# A nanobody against a bacterial STAS domain, substitution by substitution

Our target is a bacterial STAS domain-containing protein: MNIQLRSSAKGYRLSLAGEIGYAQVNELYQVAQQIAENPKPTTIEWENLHAIHYAGVQVLMALGKSLQNHNLPLRYKEPAPDLYAQLERYGLWQAMIES

Our starting nanobody, numbered sequentially along its chain, is: QVQLQESGGGLVQAGGSLTLSCAVSGLTFSTALMGWFRQAPGKEREFVAAISPSGRVAYYTDSVKGRFTISRDNAKNTVFLQMNSLKPEDTAVYYCAALDDRDNVLTRYEADYNYWGQGTQVTVSS

Predicted complex (target, then binder):
């Protein structure tokens, strides 16, 4: 249950929880491909995510770019403090939110 | 009635500093995403910076990163933009904006913000 995609008329909610380590990146990539094939506004719900591998961050950034090319937003819920600190420490937060 | 009122704009020489303030009333400030946008002459309005309701998370457009700092004081219902190392390219009308929803969504998209101030002029001379 680390990765769960929900769909509605208003868009996708992509829930990320626990840890997205190297082992989970391929699943995240496959979900991102599903979104790209039928693009909608997408919100990343990661309030319960404690860590994310750099490759997972790259998947989310690529998803954001793909949606932008369709004039569709990728939005993030506010990350938990420990995840935010991780992203800031590695200089990734600004890259993700700035697109 | 929601009101956002910017202040602190003016004329400053390149390399100088200004602090913009935005006083907010008529909404629950502690749950609002607050942002700053700017519009230079002949250009579309662009995102500058935003800060989460808690004040923990801030993000910036590339051209101001390292020079501008957004902050908020939830006790005073005020958001600030500290602008340092100002360049002529920073010349614009600066707008305060709010997204007041319970979803705690972070966004840089102008269309997501519900409430806007009237703007304050910042002019940076060379």
């Amino acid at each position: 249950m680390n990765i769960q995609l929900r769909s509605s008329a208003k868009g996708y909610r992509l829930s990320l929880a626990g840890e997205i380590g190297y082992a989970q990146v391929n699943e995240l990539y496959q979900v991102a491909q599903q979104i790209a094939e039928n693009p909608k506004p997408t919100t990343i719900e990661w309030e319960n995510l404690h860590a994310i591998h750099y490759a997972g961050v790259q998947v989310l950034m690529a998803l954001g770019k793909s949606l932008q090319n369709h004039n569709l937003p990728l939005r993030y819920k506010e990350p938990a403090p420990d995840l935010y600190a991780q992203l800031e420490r590695y200089g990734l937060w600004q890259a993700m939110i700035e697109s | 009635q929601v009101q956002l009122q910017e202040s602190g704009g003016g004329l400053v020489q390149a390399g100088g500093s200004l602090t913009l303030s935005c006083a907010v009333s008529g909404l629950t400030f502690s749950t609002a995403l607050m942002g700053w946008f700017r519009q230079a002459p002949g250009k579309e309005r662009e995102f500058v910076a935003a800060i989460s309701p808690s004040g923990r998370v801030a993000y910036y457009t590339d051209s101001v990163k390292g020079r501008f700092t957004i902050s908020r004081d939830n006790a005073k219902n005020t958001v600030f933009l500290q602008m340092n190392s100002l360049k002529p390219e920073d010349t614009a009308v600066y707008y305060c904006a709010a997204l007041d929803d319970r979803d705690n969504v972070l966004t840089r998209y102008e269309a997501d913000y519900n409430y806007w101030g009237q703007g304050t002029q910042v002019t940076v001379s060379s």

Every structure and binding effect here is computed rather than measured.

## 1. Y59P

With Y59P, the binder is predicted to bind the target far less readily. Its Tyr59, in CDR2, lies against target Trp93 and Ile97. Proline keeps Ile97 but trades Trp93 for Gln94, and nearby binder Arg56 and Val57 lose contacts. Perhaps proline's rigid backbone unsettles this stretch. The starting design remains the parent.

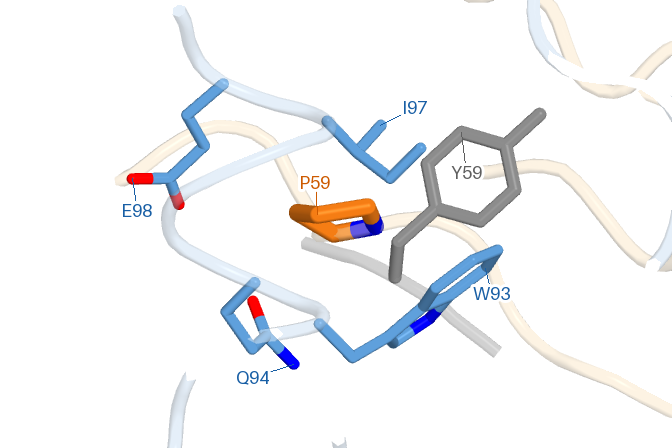
Y59P beside target Trp93, Gln94, Ile97 and Glu98, with the old side chain gray, the new one orange and the target blue. Only one of the repeated predictions is pictured each time, with dashes for its possible hydrogen bonds; the text follows the consensus of the predictions, so the two can differ.

## 2. Y59F, L106W, R108Y

The computed call for Y59F, L106W and R108Y is a large loss. Binder positions 59 and 106 both leave target Trp93, and in CDR3, Tyr108 engages target Ile97 where arginine engaged Glu98. Uncovering the tryptophan may be costly, but we cannot single out a substitution. We keep the parent.

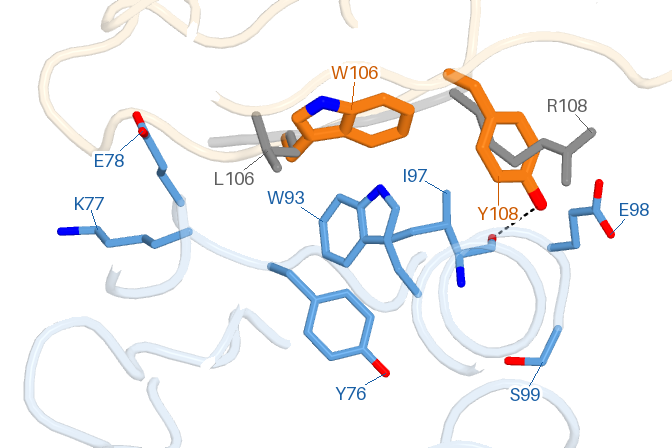
L106W and R108Y near target Tyr76, Glu78, Trp93, Ile97 and Glu98.

## 3. A58T

In simulations, the A58T candidate is predicted to bind more favorably than the parent. The backbone at binder position 58 already hydrogen-bonds to target Trp93, and now it bonds to Tyr84 too. Since the new bond uses the backbone, branched threonine may help by steadying the strand. This becomes the parent.

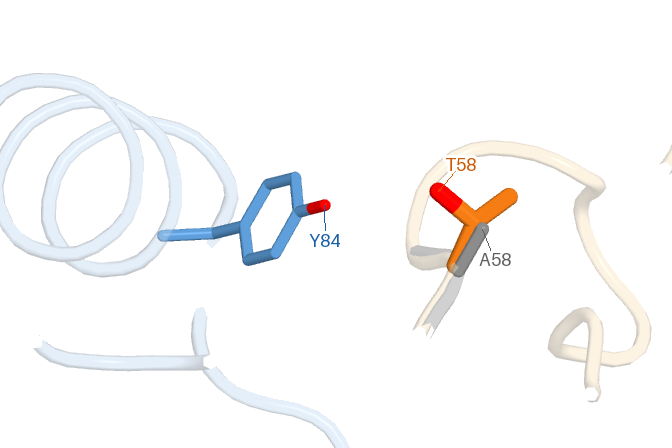
A58T beside target Tyr84.

## 4. F29L, Y59A, Y109F

Following F29L, Y59A and Y109F, predicted binding is stronger. Binder Tyr109 rests on target Pro73; phenylalanine, without the hydroxyl, spreads across Asn71 and Leu72 as well. Binder Ala59 keeps only target Ile97, while position 29, in CDR1, stays off the interface. Binder Arg108 also gains a salt bridge to target Glu98. The credit is shared, and we carry all three forward.

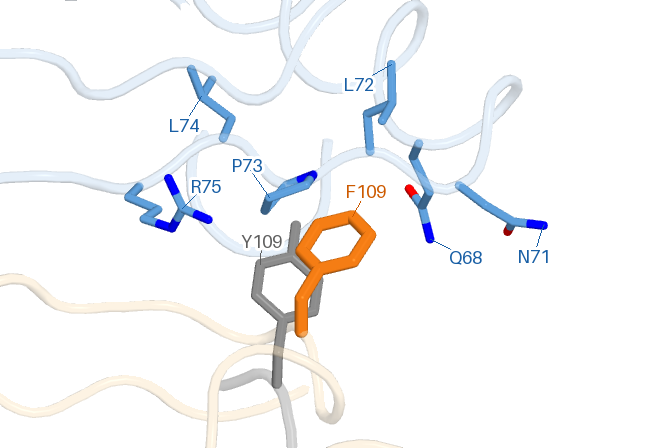
Y109F near target Asn71, Leu72 and Pro73.

## 5. P53E, R102D, L106F

Add P53E, R102D and L106F, and the binder is expected to bind more readily. Binder Phe106 keeps leucine's backbone hydrogen bond to target Tyr76 and adds packing on Trp93 and Ile97, a natural setting for a nonpolar ring. Binder positions 53 and 102 make no lasting contact, though Asp101 gains a salt bridge to target Lys10. Either packing or charge could be helping. This candidate is our new parent.

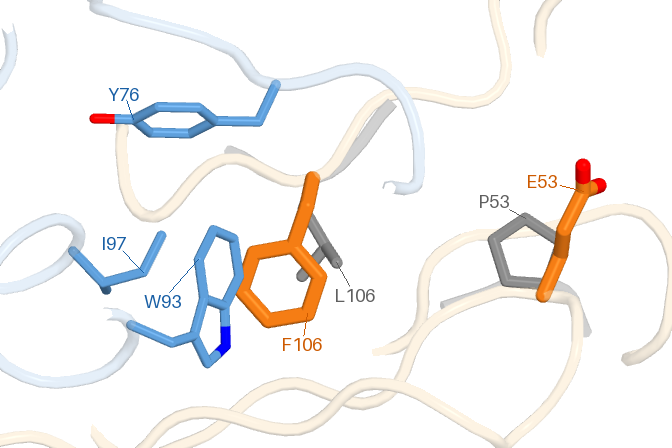
L106F and P53E, with target Tyr76, Trp93 and Ile97.

## 6. D103S, D112N

The predicted verdict on D103S and D112N is a large loss. In the parent, binder Asp103 forms salt bridges with target Arg13 and Lys77, and Asp112 with Arg75. Serine retains only a backbone hydrogen bond to Lys77, and asparagine hardly reaches the target. This basic patch seems to need negative partners, so both aspartates stay.

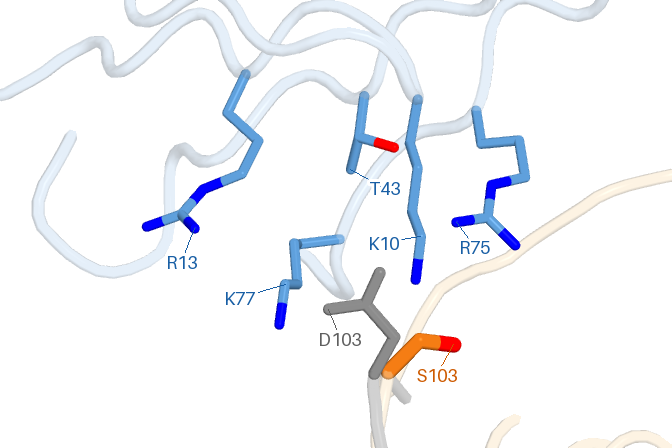
D103S near target Lys10, Arg13, Arg75 and Lys77.

## 7. R56H, D101W, F109Y

Modelled in the complex, the candidate with R56H, D101W and F109Y binds less favorably than the parent. Binder His56 gives up arginine's salt bridge to target Glu78, and Trp101 swaps the bridge to target Lys10 for packing on Arg75. Binder Tyr109 hydrogen-bonds to target Asn71's backbone but leaves Leu72. The lost charge pairs plausibly outweigh the additions, and the parent stands.

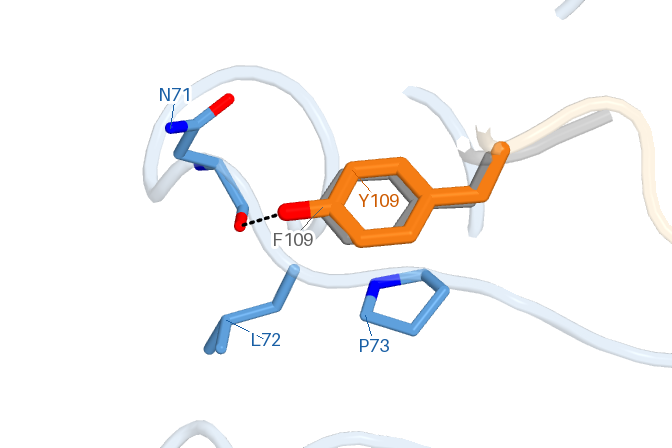
F109Y beside target Asn71, Leu72 and Pro73.

## 8. T58D, T107K, D112W

After T58D, T107K and D112W, predicted binding is far weaker. No reliable arrangement of the complex emerges, so we can only speculate. The binder loses Asp112, the partner of target Arg75, and puts a lysine near that same arginine, which could turn attraction into repulsion. None is kept.

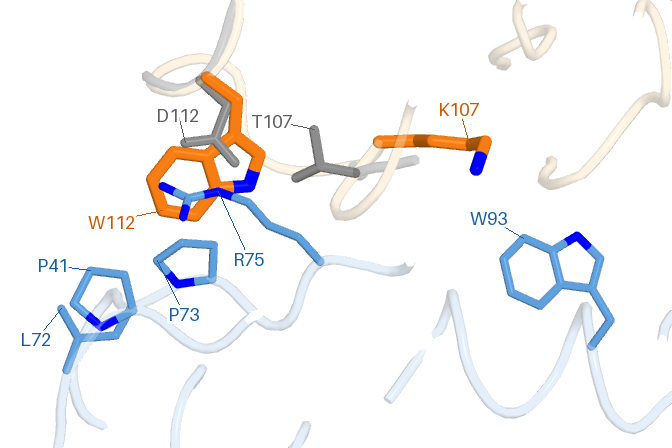
D112W and T107K laid onto the parent's pose, with target Leu72, Pro73 and Arg75.

## 9. E110P

Carrying E110P, the binder is predicted to bind less readily. Neither residue at this CDR3 position holds on to the target. Yet binder Asp101 and Arg108 lose their salt bridges to target Lys10 and Glu98, suggesting an indirect effect through loop shape. We stay with the parent.

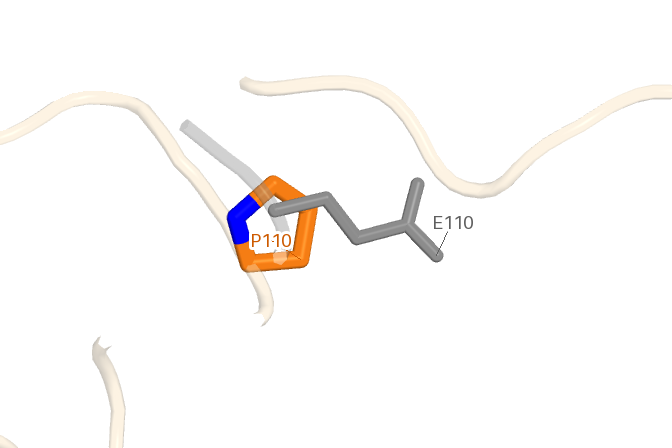
E110P, with no target residue close enough to draw.

## 10. T58W, V105N, F109L

For T58W, V105N and F109L, the computed result is a large loss. Binder Trp58 preserves threonine's backbone bonds. However, Val105 lies across target Arg75, Tyr76 and Lys77, and polar asparagine keeps only Arg75. Binder Leu109 lets go of the target's Asn71–Pro73 loop entirely. Thinner packing is a likely contributor, and the parent is unchanged.

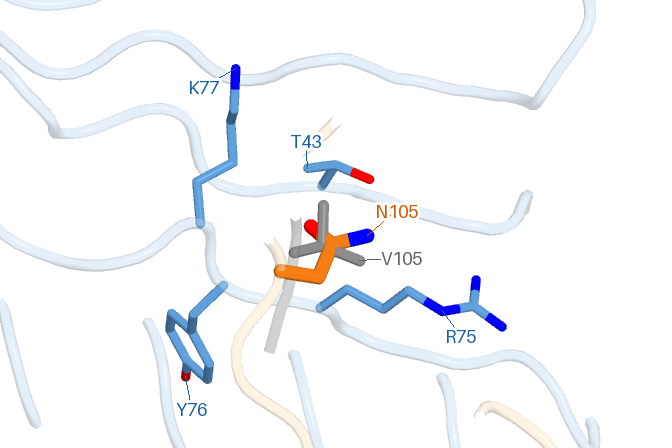
V105N beside target Arg75, Tyr76 and Lys77.

## 11. R56T, F106Y

In simulations, the R56T and F106Y candidate is predicted to bind far less favorably than the parent. Binder Thr56 offers target Glu78 a hydrogen bond in place of a salt bridge and no longer reaches Pro79 or Pro81. Binder Tyr106 keeps target Trp93 but trades packing on Ile97 for Tyr76. The missing charge or the added hydroxyl could be responsible. We keep neither.

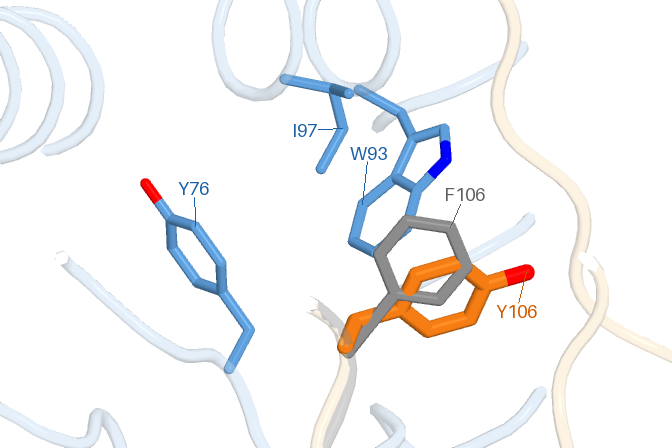
F106Y among target Tyr76, Trp93 and Ile97.

## 12. S54N, T58Y

Following S54N and T58Y, the binder is expected to bind much more weakly. Binder Asn54 still hydrogen-bonds to target Glu78, and Tyr58 even adds a backbone bond to target Gln94. Binder Ser52 does lose its bond to Glu78, but the contacts hardly explain so large a drop. The parent stays.

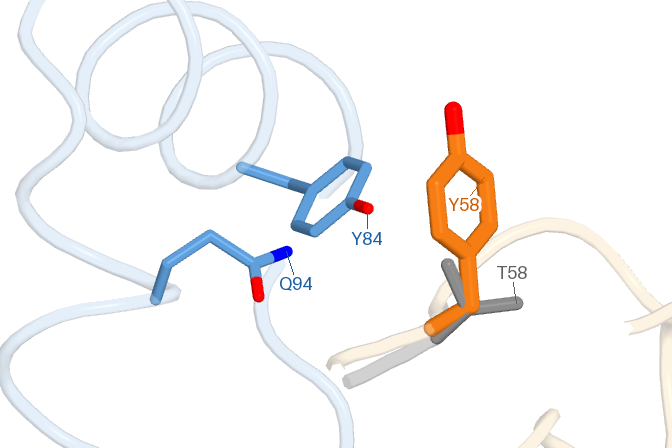
T58Y near target Tyr84 and Gln94.

## 13. F106W

Given F106W, the binder is predicted to bind about as before. Tryptophan reproduces phenylalanine's backbone bond to target Tyr76 and its packing on Trp93 and Ile97. So there seems to be room here, and tryptophan alone may not explain candidate 2. With no clear gain, we retain Phe106.

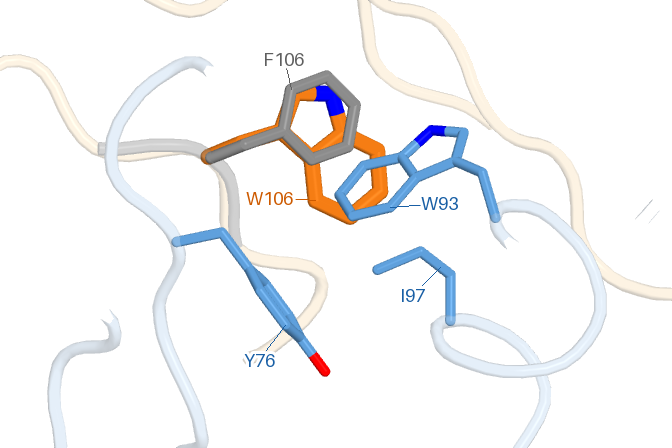
F106W among target Tyr76, Trp93 and Ile97.

## 14. S52R, F106V, D112N

The computed call for S52R, F106V and D112N is a large loss. The complex cannot be placed with confidence, leaving no new contacts to read. Binder Ser52's bond to target Glu78, Phe106's packing on target Trp93 and Asp112's bridge to target Arg75 are all put at risk together. We return to the parent.

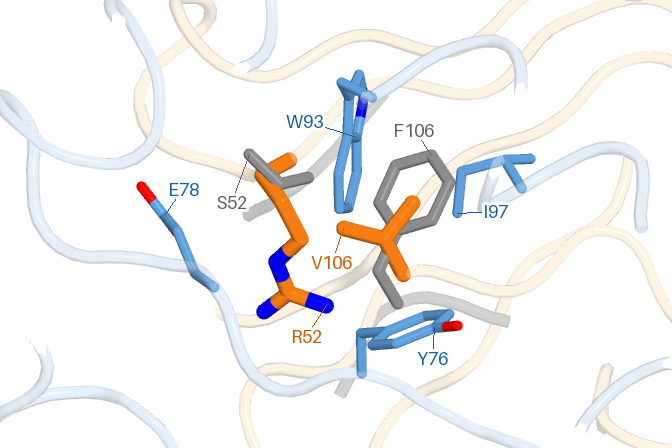
F106V and S52R, with target Tyr76, Glu78, Trp93 and Ile97.

## 15. A59P, T107S, F109L

The modelled candidate with A59P, T107S and F109L binds far less favorably than the parent. Binder Pro59 still touches target Ile97, but neighboring Thr58 loses its backbone bond to target Trp93, another hint that proline disturbs this strand. Binder Ser107 gives up a marginal contact, and Leu109 again fails to hold the target loop. All three are dropped.

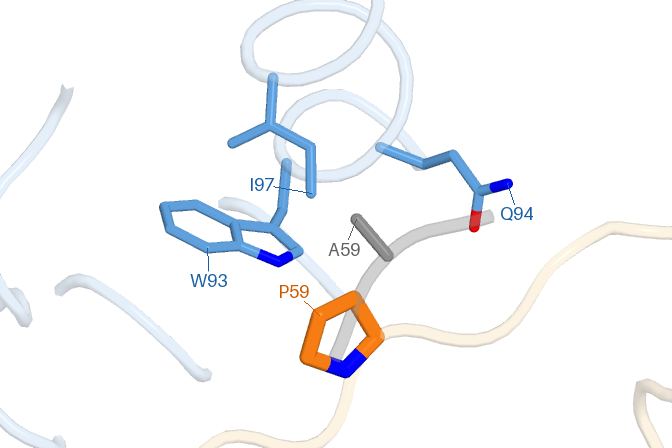
A59P beside target Trp93, Gln94 and Ile97.

## 16. A59Y, F109Y

Once A59Y and F109Y restore the original tyrosines, predicted binding is far weaker. Binder Tyr59 touches more than alanine does, including target Gln94 and Glu98, but binder Thr61 and Asp62 lose hydrogen bonds to that glutamate. Meanwhile, binder Tyr109 slips off the target's Asn71–Pro73 loop. Extra contacts may simply displace better ones, and the parent holds.

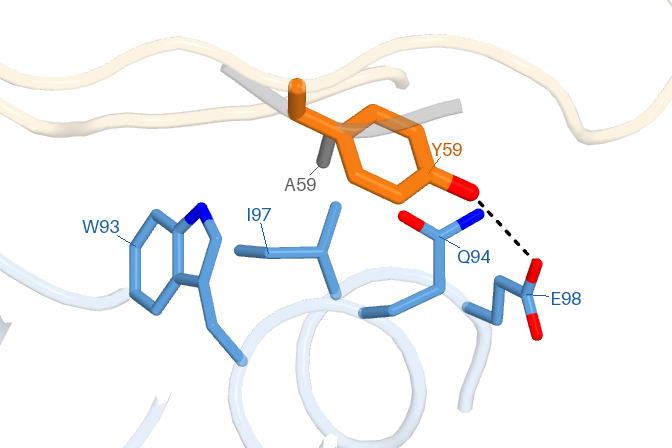
A59Y near target Trp93, Gln94, Ile97 and Glu98.

## 17. N104G, F106L

With N104G and F106L, the binder is expected to bind about as readily as before. Binder position 104 only grazes the target with either residue. Binder Leu106 loses target Ile97 but keeps Trp93 and the backbone bond to Tyr76, which may be enough. The parent is retained.

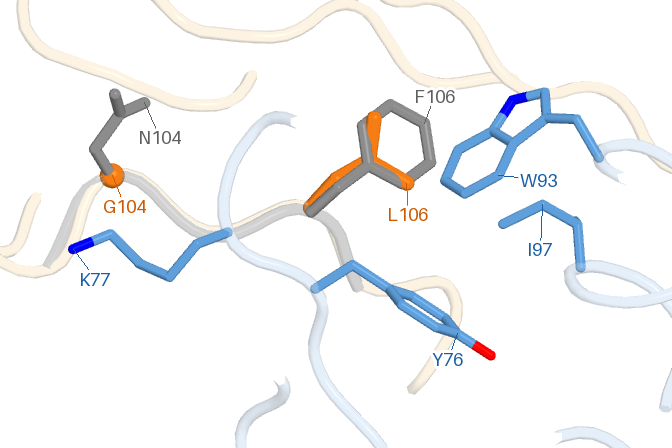
F106L and N104G near target Tyr76, Lys77, Trp93 and Ile97.

## 18. A59Y, F106L, F109Y

The prediction for A59Y, F106L and F109Y is a loss. Binder Tyr59 lies on target Trp93 and Ile97, Leu106 on target Glu78 and Trp93, and Tyr109 on target Pro73 alone. The drop is milder than for candidate 16, which differs only at position 106, so leucine may accommodate the tyrosines better. We still keep the parent.

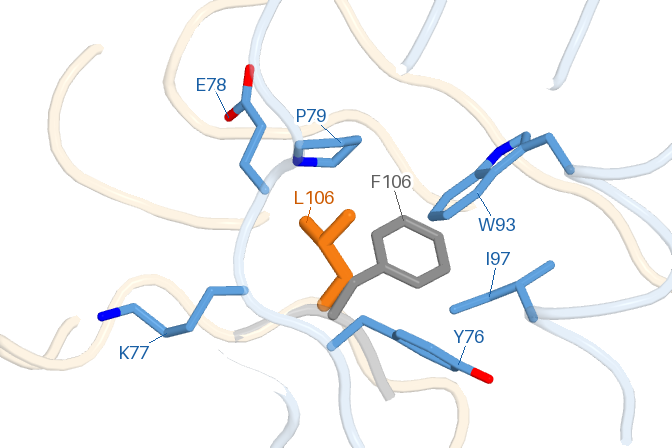
F106L near target Tyr76, Glu78, Trp93 and Ile97.

## 19. L99Q, E110P

In simulations, the L99Q and E110P candidate is predicted to bind more favorably than the parent. Neither CDR3 position makes a lasting target contact. Elsewhere, binder Ser52, Val57 and Ala59 gain packing on target Glu78, Pro79 and Trp93, respectively, while some other contacts fade. E110P alone is a predicted loss, so Gln99 makes the difference in this pairing, perhaps by reshaping the loop. We keep both.

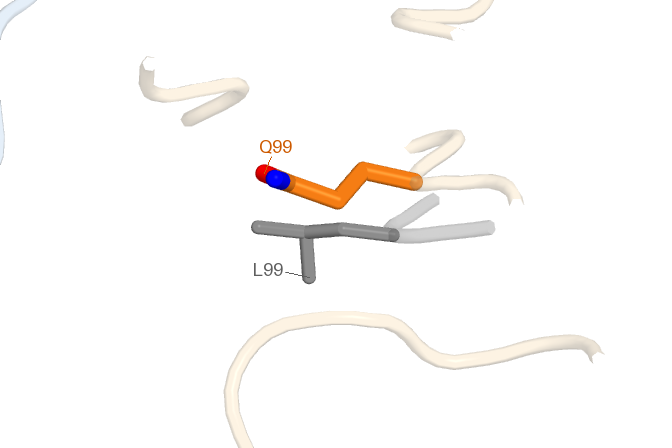
L99Q, with no target residue close enough to draw.

## What this target wants

Our best design is candidate 19, with a confidently modelled interface and predicted binding far better than at the start: QVQLQESGGGLVQAGGSLTLSCAVSGLTLSTALMGWFRQAPGKEREFVAAISESGRVTAYTDSVKGRFTISRDNAKNTVFLQMNSLKPEDTAVYYCAAQDDDDNVFTRFPADYNYWGQGTQVTVSS

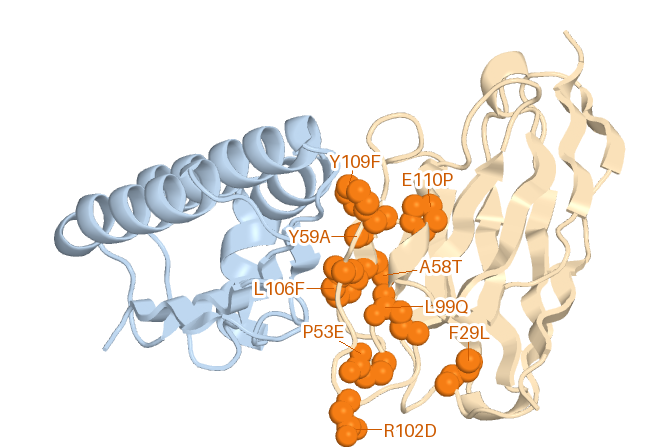
The whole final complex, with the target pale blue, the binder pale orange and side chains that differ from the start as orange spheres.

In CDR3, the predictions favor acids at binder positions 103 and 112, facing target Arg13, Lys77 and Arg75, and Arg108 opposite target Glu98. Between these charges they favor nonpolar packing: binder Val105 on target Arg75 and Tyr76, and Phe109 on the target's Asn71–Pro73 loop. Binder position 106 bonds to target Tyr76 through its backbone and covers Trp93, with phenylalanine, tryptophan or leucine all workable.

In CDR2, they favor small hydroxyl side chains at 52 and 54 for target Glu78, Val57 against target Tyr84 and Trp93, threonine at 58 and alanine at 59. Binder framework residues 60 to 62 add hydrogen bonds to target Gln94 and Glu98. Gln99 and Pro110 in CDR3 are favored as a pair.

The predictions argue against proline at binder position 59 and against Pro110 on its own. More tentatively, since these changes come in groups, they disfavor removing the acids at 103 and 112, replacing Arg56, putting bulky rings at 58, and exchanging Phe109 for leucine or tyrosine.